# Edits to a minibinder against spermidine synthase SpeE

The binder covered a surface in the C-terminal part of spermidine synthase SpeE from Methylococcaceae, made up of helices, short stretches of strand and the loops beside them. The structures and outcomes described here were computed, and remain predictions that no measurement has checked.

Target sequence: MYKYDGLVIYQNHDDEGVLEVVEEKGIRSLHFGSTSRQSSISLTDPESLHLPYTRAMTSWLLFKETVNDALILGLGGGSLARHLLYHFPECRLHAVEYRASVVKIARSHFGLPLDTRLKVIVDDAGNYVRHHAQSGPAQHDLILIDTFDSEGLADSVVSAAFFDACNILLKPDGILVINLWGNETTAFGSCLNWLEQIFNQKVLVLPVRKRGNMIAVALKQRTGKFDMKALKARAVELEQQYQIEFPNYVKDFNTHNSRSIQAVLTK

Starting design, a minibinder of 84 residues: SLSPNYMSISEELRREIISYLEKLLKELEEKGDEDNAMYVRFLIDVLRQEEFHRKVFRINANLIMESADVDPRLRELMEEVIAR

In the starting design, the binder's second helix lay against target Gly182, Asn183 and Thr185 and the loop from Lys210 to Gly212. Its third helix covered the target's hydrophobic Phe188, Leu192, Val205, Pro207 and Met214 and reached Thr255 and His256. Each candidate was made from the running best, initially this design, and compared with it.

Candidate 1. Phe42, in the binder's second helix, was changed to Asn. The phenyl ring had rested against target Gly182 and Asn183. With Phe42 to Asn, predicted binding improved greatly, and the candidate became the running best. Asn42 kept the contact with target Asn183 and touched Thr185 in place of Gly182. This patch is polar, so a small amide able to give and accept hydrogen bonds probably suited it better than a bulky, nonpolar ring.

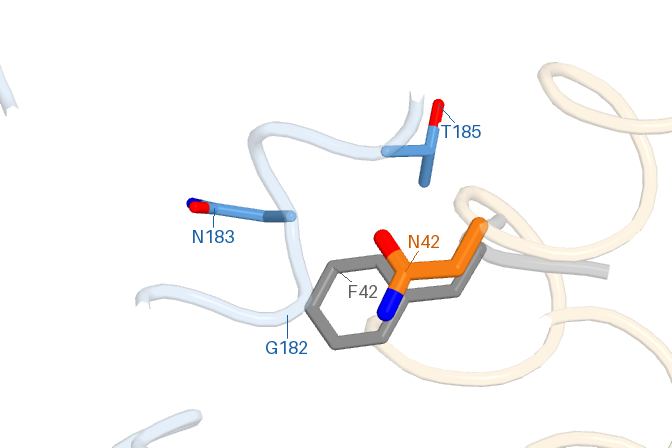
Binder Phe42 to Asn, with the old side chain in gray, the new one in orange, and target Gly182, Asn183 and Thr185 in blue. Here and below, any dashes link polar atoms that lie close in one sampled model; some don't hold up in repeat predictions, and the text doesn't count them.

Candidate 2. Binder Asn42, which lay against target Asn183 and Thr185, was changed to Leu. With this edit engineered in, the target was predicted to find the binder a far looser partner, and Asn42 was retained. The variant could not be placed reliably on the target, so its contacts were unknown. Leucine is close to asparagine in size and shape, but its side chain cannot form hydrogen bonds. Taken with the result for phenylalanine, this suggested that polarity mattered here, and that a smaller side chain alone was insufficient.

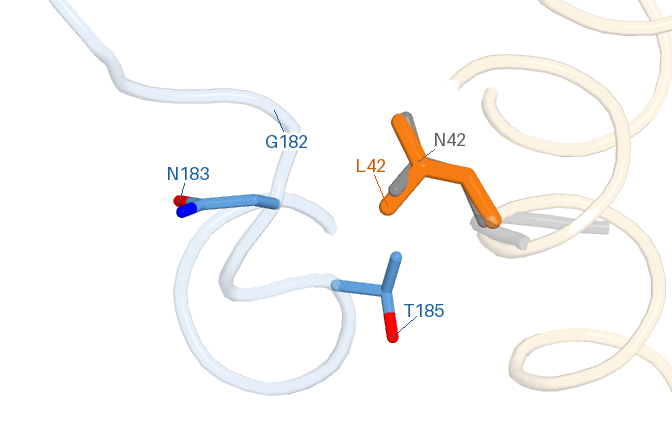
Binder Asn42 to Leu, beside target Gly182, Asn183 and Thr185.

Candidate 3. Two edits were made in the binder's third helix, Asn60 to Gly and Asn62 to Tyr. Asn60 had only grazed target Met214, and Asn62 had been in marginal contact with target Thr255 and His256. By the model's reckoning, the variant was a stronger binder than the running best, and both edits were carried forward. Tyr62 settled against target Thr255, while Gly60 made no lasting contact. In the binder's N-terminal loop, Ser3 gained a hydrogen bond to target Asn193, and Asn5 gained bonds to Asn193 and Glu196. Binder Val56 left target Thr185, and binder Glu66 lost its salt bridge with target Arg209. These scattered changes suggested that the binder had shifted slightly, although this candidate alone could not show which edit was responsible.

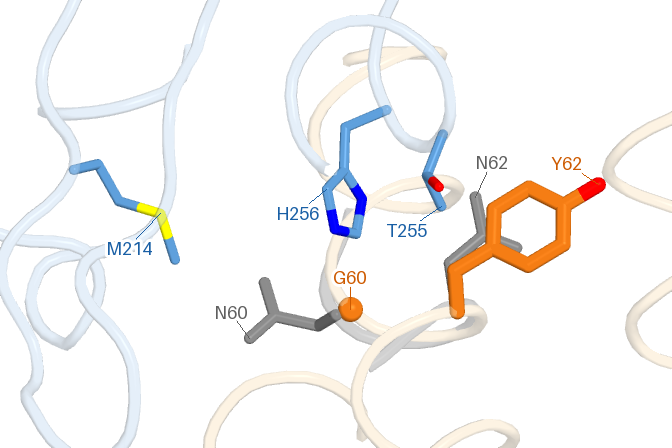
Binder Asn60 to Gly and Asn62 to Tyr, with target Met214, Thr255 and His256.

Candidate 4. Ser3 to Gly, in the binder's N-terminal loop, was combined with Lys55 to Leu, in its third helix. Ser3 had been hydrogen-bonded to target Asn193. Lys55 had lain across target Leu192 and Val205 and formed hydrogen bonds to Asn257, Ser260 and the backbone of Val203. With these edits, modelled binding held about steady, and neither was kept. Leu55 preserved the hydrophobic contacts without the hydrogen bonds, and Gly3 only brushed target Asn193. Binder Asn5 exchanged its bond to target Asn193 for one to Gln201, and binder Arg58 bonded to the backbone of target Thr255 and His256. The new bonds may have offset those lost.

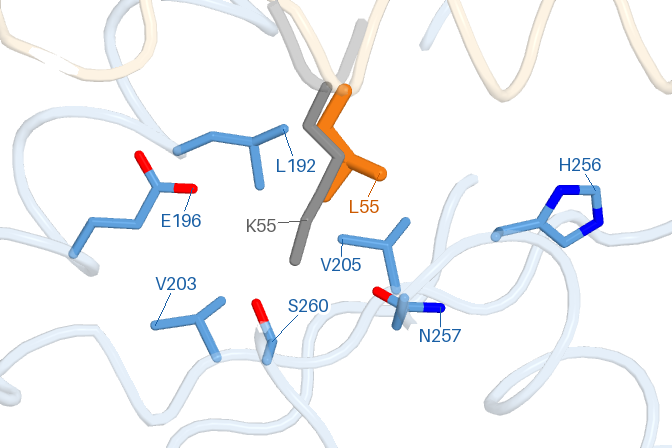
Binder Lys55 to Leu, among target residues including Leu192, Val203, Val205, Asn257 and Ser260.

Candidate 5. Binder Gly60, which had no consistent contact with the target, was returned to Asn. The target was expected to find this version a looser partner, so Gly60 stayed. Asn60 again grazed target Met214. The hydrogen bonds from binder Ser3 and Asn5 disappeared, while binder Val56 and Glu66 regained target Thr185 and Arg209, respectively. Because binder Tyr62 was still present, this reversal isolated the benefit of glycine. Its lack of a side chain plausibly let the binder sit so that the N-terminal loop could bond to the target.

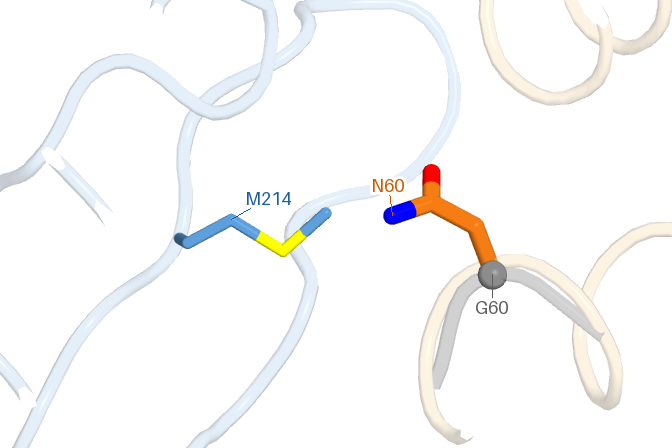
Binder Gly60 to Asn, near target Met214.

Candidate 6. Binder Tyr62, which leaned on target Thr255, was returned to Asn. In the model, this variant was about as good a binder as the running best, which kept Tyr62. Asn62 also rested on target Thr255, and the backbone of binder Ile82 gained a hydrogen bond to target Arg259. The aromatic ring therefore appeared dispensable, consistent with Gly60 accounting for the gain in candidate 3.

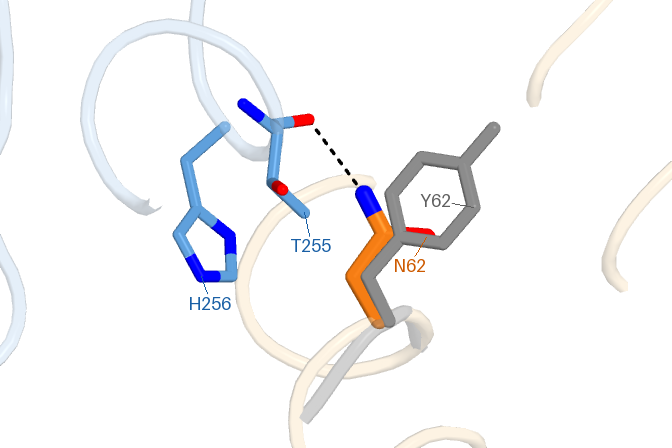
Binder Tyr62 to Asn, with target Thr255 and His256.

Candidate 7. Ile59 to Glu and Glu66 to Lys were made together in the binder's third helix. Ile59 had nestled against target Val205, Met214 and His256, whereas Glu66 had only skimmed target Thr255 and His256. With this pair, computed binding weakened sharply, and both edits were dropped. No dependable bound arrangement emerged. A likely cost was the burial of a charged carboxylate against hydrophobic side chains. Lys66 may also have been repelled by target Arg209, an earlier partner of Glu66, and the two effects could not be separated.

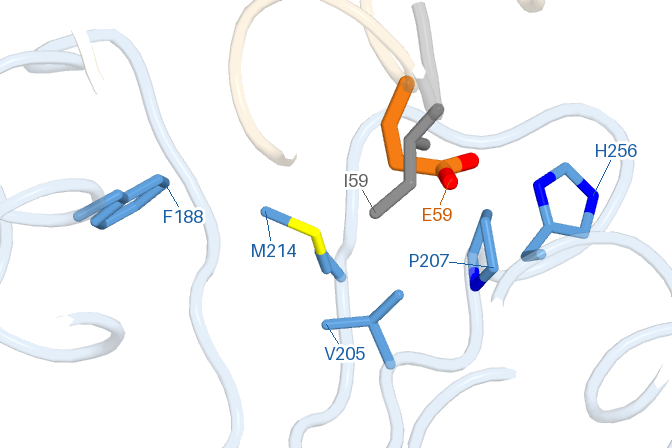
Binder Ile59 to Glu, with target Phe188, Val205, Pro207, Met214 and His256.

Candidate 8. Ser67, a residue of the binder's third helix with no regular target contact, was changed to Gly. The target was predicted to find the edited binder an essentially unchanged partner, and Ser67 was retained. Gly67 likewise did not engage the target. Binder Glu66 recovered its salt bridge with target Arg209, which apparently added little overall.

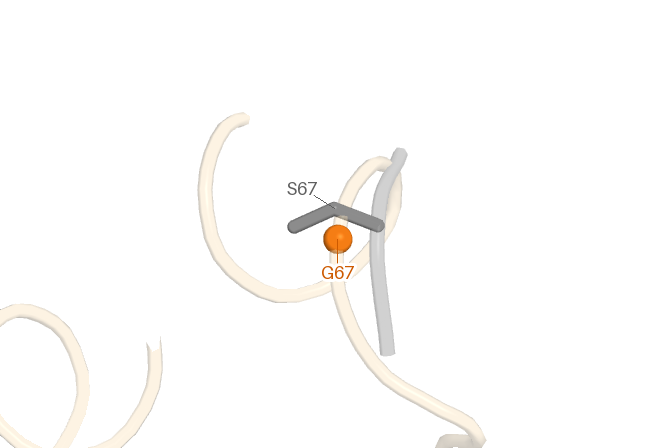
Binder Ser67 to Gly, with no target residue close enough to be drawn.

Candidate 9. Met7, in the binder's N-terminal loop, was changed to Ile. The methionine had made no persistent contact with the target. By the model's estimate, the variant bound about as well as the running best, and it was not adopted. Ile7 made no such contact either, which probably explained why exchanging one hydrophobic side chain for another mattered so little.

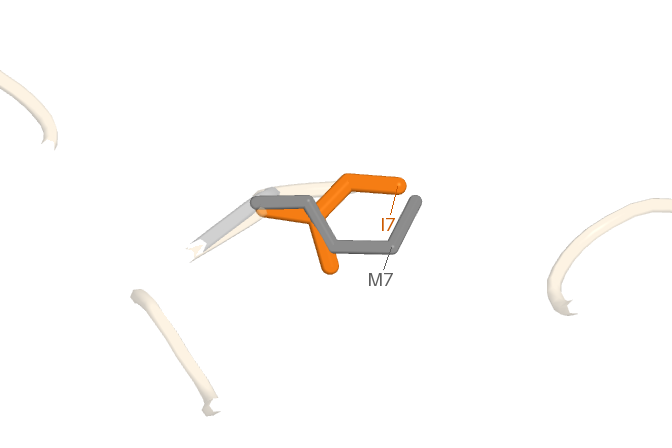
Binder Met7 to Ile, with no target residue within drawing range.

Candidate 10. Binder Glu66, in light contact with target Thr255 and His256, was changed to Asn. With Glu66 to Asn, predicted binding stayed roughly level, and the running best was unchanged. Asn66 just reached target Thr255. Elsewhere, binder Lys55 came to rest against target Asn257, binder Arg58 gained a hydrogen bond to target Ser258, and binder Asn42 lost its packing against target Thr185. A negative charge at position 66 thus seemed unnecessary, although this left the effect of a positive charge open.

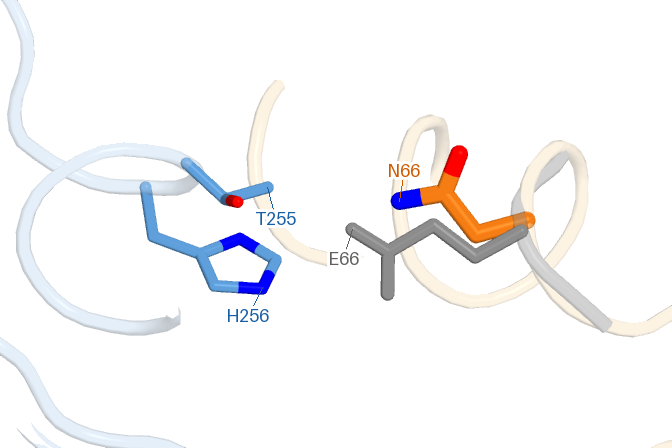
Binder Glu66 to Asn, near target Thr255 and His256.

Candidate 11. Leu2, a loop residue near the binder's N terminus that had no settled contact with the target, was changed to Asn. With this edit built in, the target was expected to hold the binder about as tightly as before, and Leu2 was kept. Asn2 found no partner on the target, so the polarity of this position probably had little bearing on the interface.

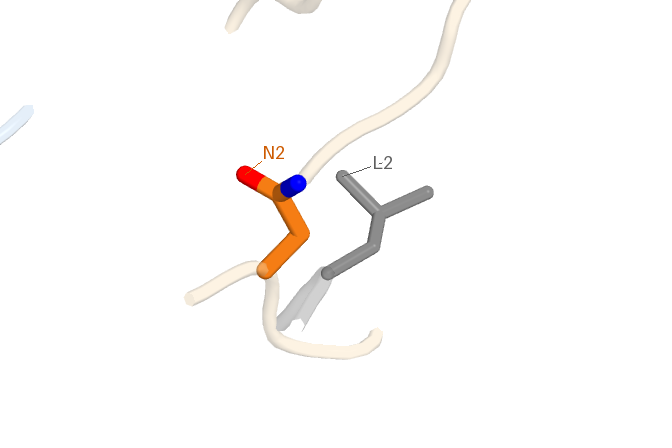
Binder Leu2 to Asn, with no target residue near enough to appear.

Candidate 12. Asp35 to Glu, in the binder's second helix, was paired with Ile59 to Thr, in its third. Asp35 had touched target Lys210, and Ile59 had sat against target Val205, Met214 and His256. The model rated the variant about as good a binder as the running best, and neither edit was carried forward. The longer Glu35 still touched target Lys210, and added a hydrogen bond to its backbone and a salt bridge with Arg209. Thr59 kept target Val205 and His256 but exchanged Met214 for Pro207. Binder Arg58 engaged target Thr255 and His256, and binder Glu66 paired with target Arg209. Against this, binder Met38 lost target Gly212, and binder Lys55 lost target Leu192 and Asn257. Threonine, uncharged and branched like isoleucine, may have been tolerated, or the new polar contacts may have masked a cost.

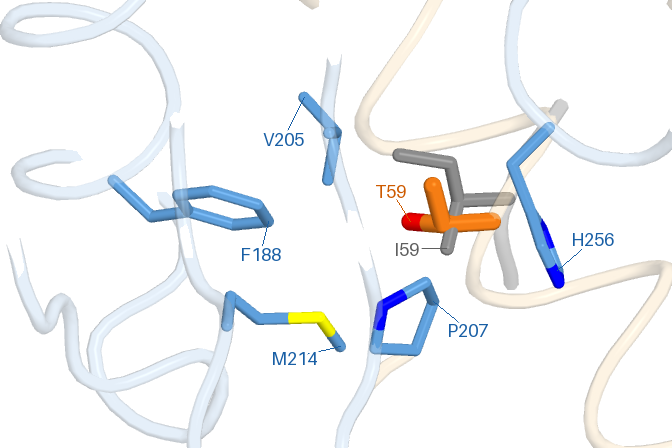
Binder Ile59 to Thr, with target Phe188, Val205, Pro207, Met214 and His256.

Candidate 13. The binder edits Met7 to Ile and Tyr62 to Asn were combined. Met7 had lacked any stable target contact, and Tyr62 had lain against target Thr255. With both edits, computed binding remained much the same, and neither was retained. Ile7 still did not engage the target, while Asn62 formed a hydrogen bond to the backbone of target Thr255. That bond may have stood in for the packing of the ring, and the result agreed with those for the single edits.

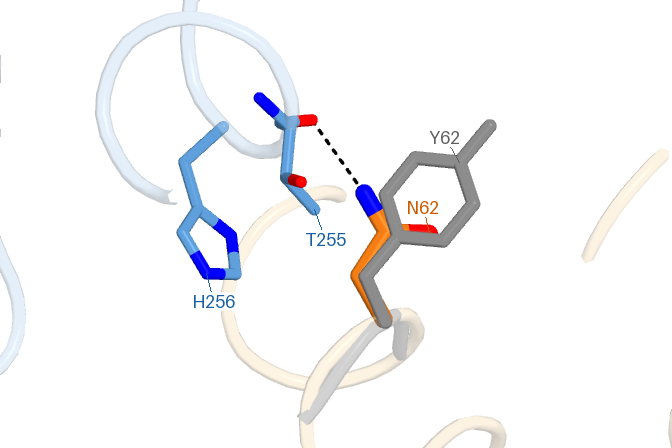
Binder Tyr62 to Asn, beside target Thr255 and His256.

Candidate 14. Val46, which sat in the binder's second helix against target Thr185, was changed to Leu. The target was predicted to find this binder neither an appreciably tighter nor a looser partner, and Val46 stayed. Leu46 maintained the contact with target Thr185, but binder Asn42, one helical turn away, lost its own. The larger side chain may simply have taken over surface that its neighbour had covered.

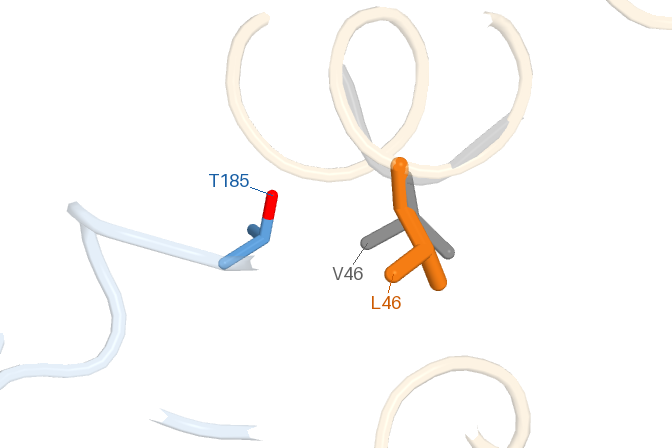
Binder Val46 to Leu, next to target Thr185.

The best design overall was candidate 3, which carried Phe42 to Asn, Asn60 to Gly and Asn62 to Tyr. It was predicted to bind far better than the starting design, and its interface was modelled with confidence.

Final sequence: SLSPNYMSISEELRREIISYLEKLLKELEEKGDEDNAMYVRNLIDVLRQEEFHRKVFRIGAYLIMESADVDPRLRELMEEVIAR

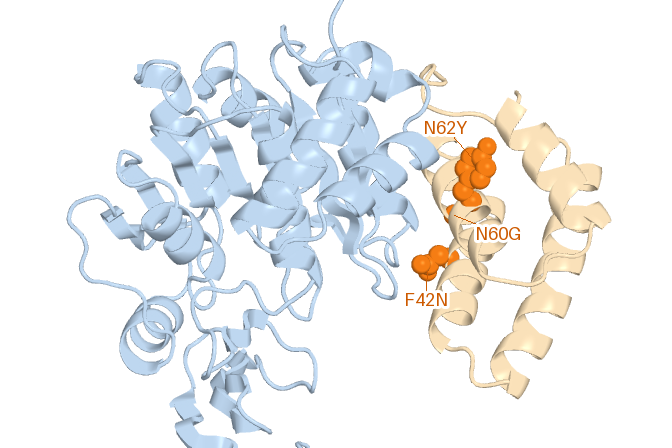
The whole final complex, with the target in pale blue, the binder in pale orange and the side chains that differ from the start as orange spheres.

The predictions most clearly favored a small polar side chain at binder position 42 and glycine at position 60. In the final complex, Asn42 packed against target Asn183 and Thr185 and was hydrogen-bonded to Asn183. Gly60 seemed to act indirectly, allowing binder Ser3 and Asn5 to bond to the target helix bearing Asn193 and Glu196. Binder Tyr6, Gln49 and His53 added hydrogen bonds along that helix, and binder Met38 and Tyr39 met the target loop from Lys210 to Gly212, but these residues were never varied.

The target's hydrophobic patch was covered by binder Lys55, Val56, Ile59 and Leu63. Paired edits suggested that position 55 could take either lysine or leucine, both of which offer an aliphatic surface, and that position 59 was best kept uncharged. Binder position 46 accepted valine or leucine, 62 tyrosine or asparagine, and 66 glutamate or asparagine, while edits at 2, 7 and 67 made little difference. The predictions disfavored phenylalanine or leucine at 42, asparagine at 60, and the combination of glutamate at 59 with lysine at 66.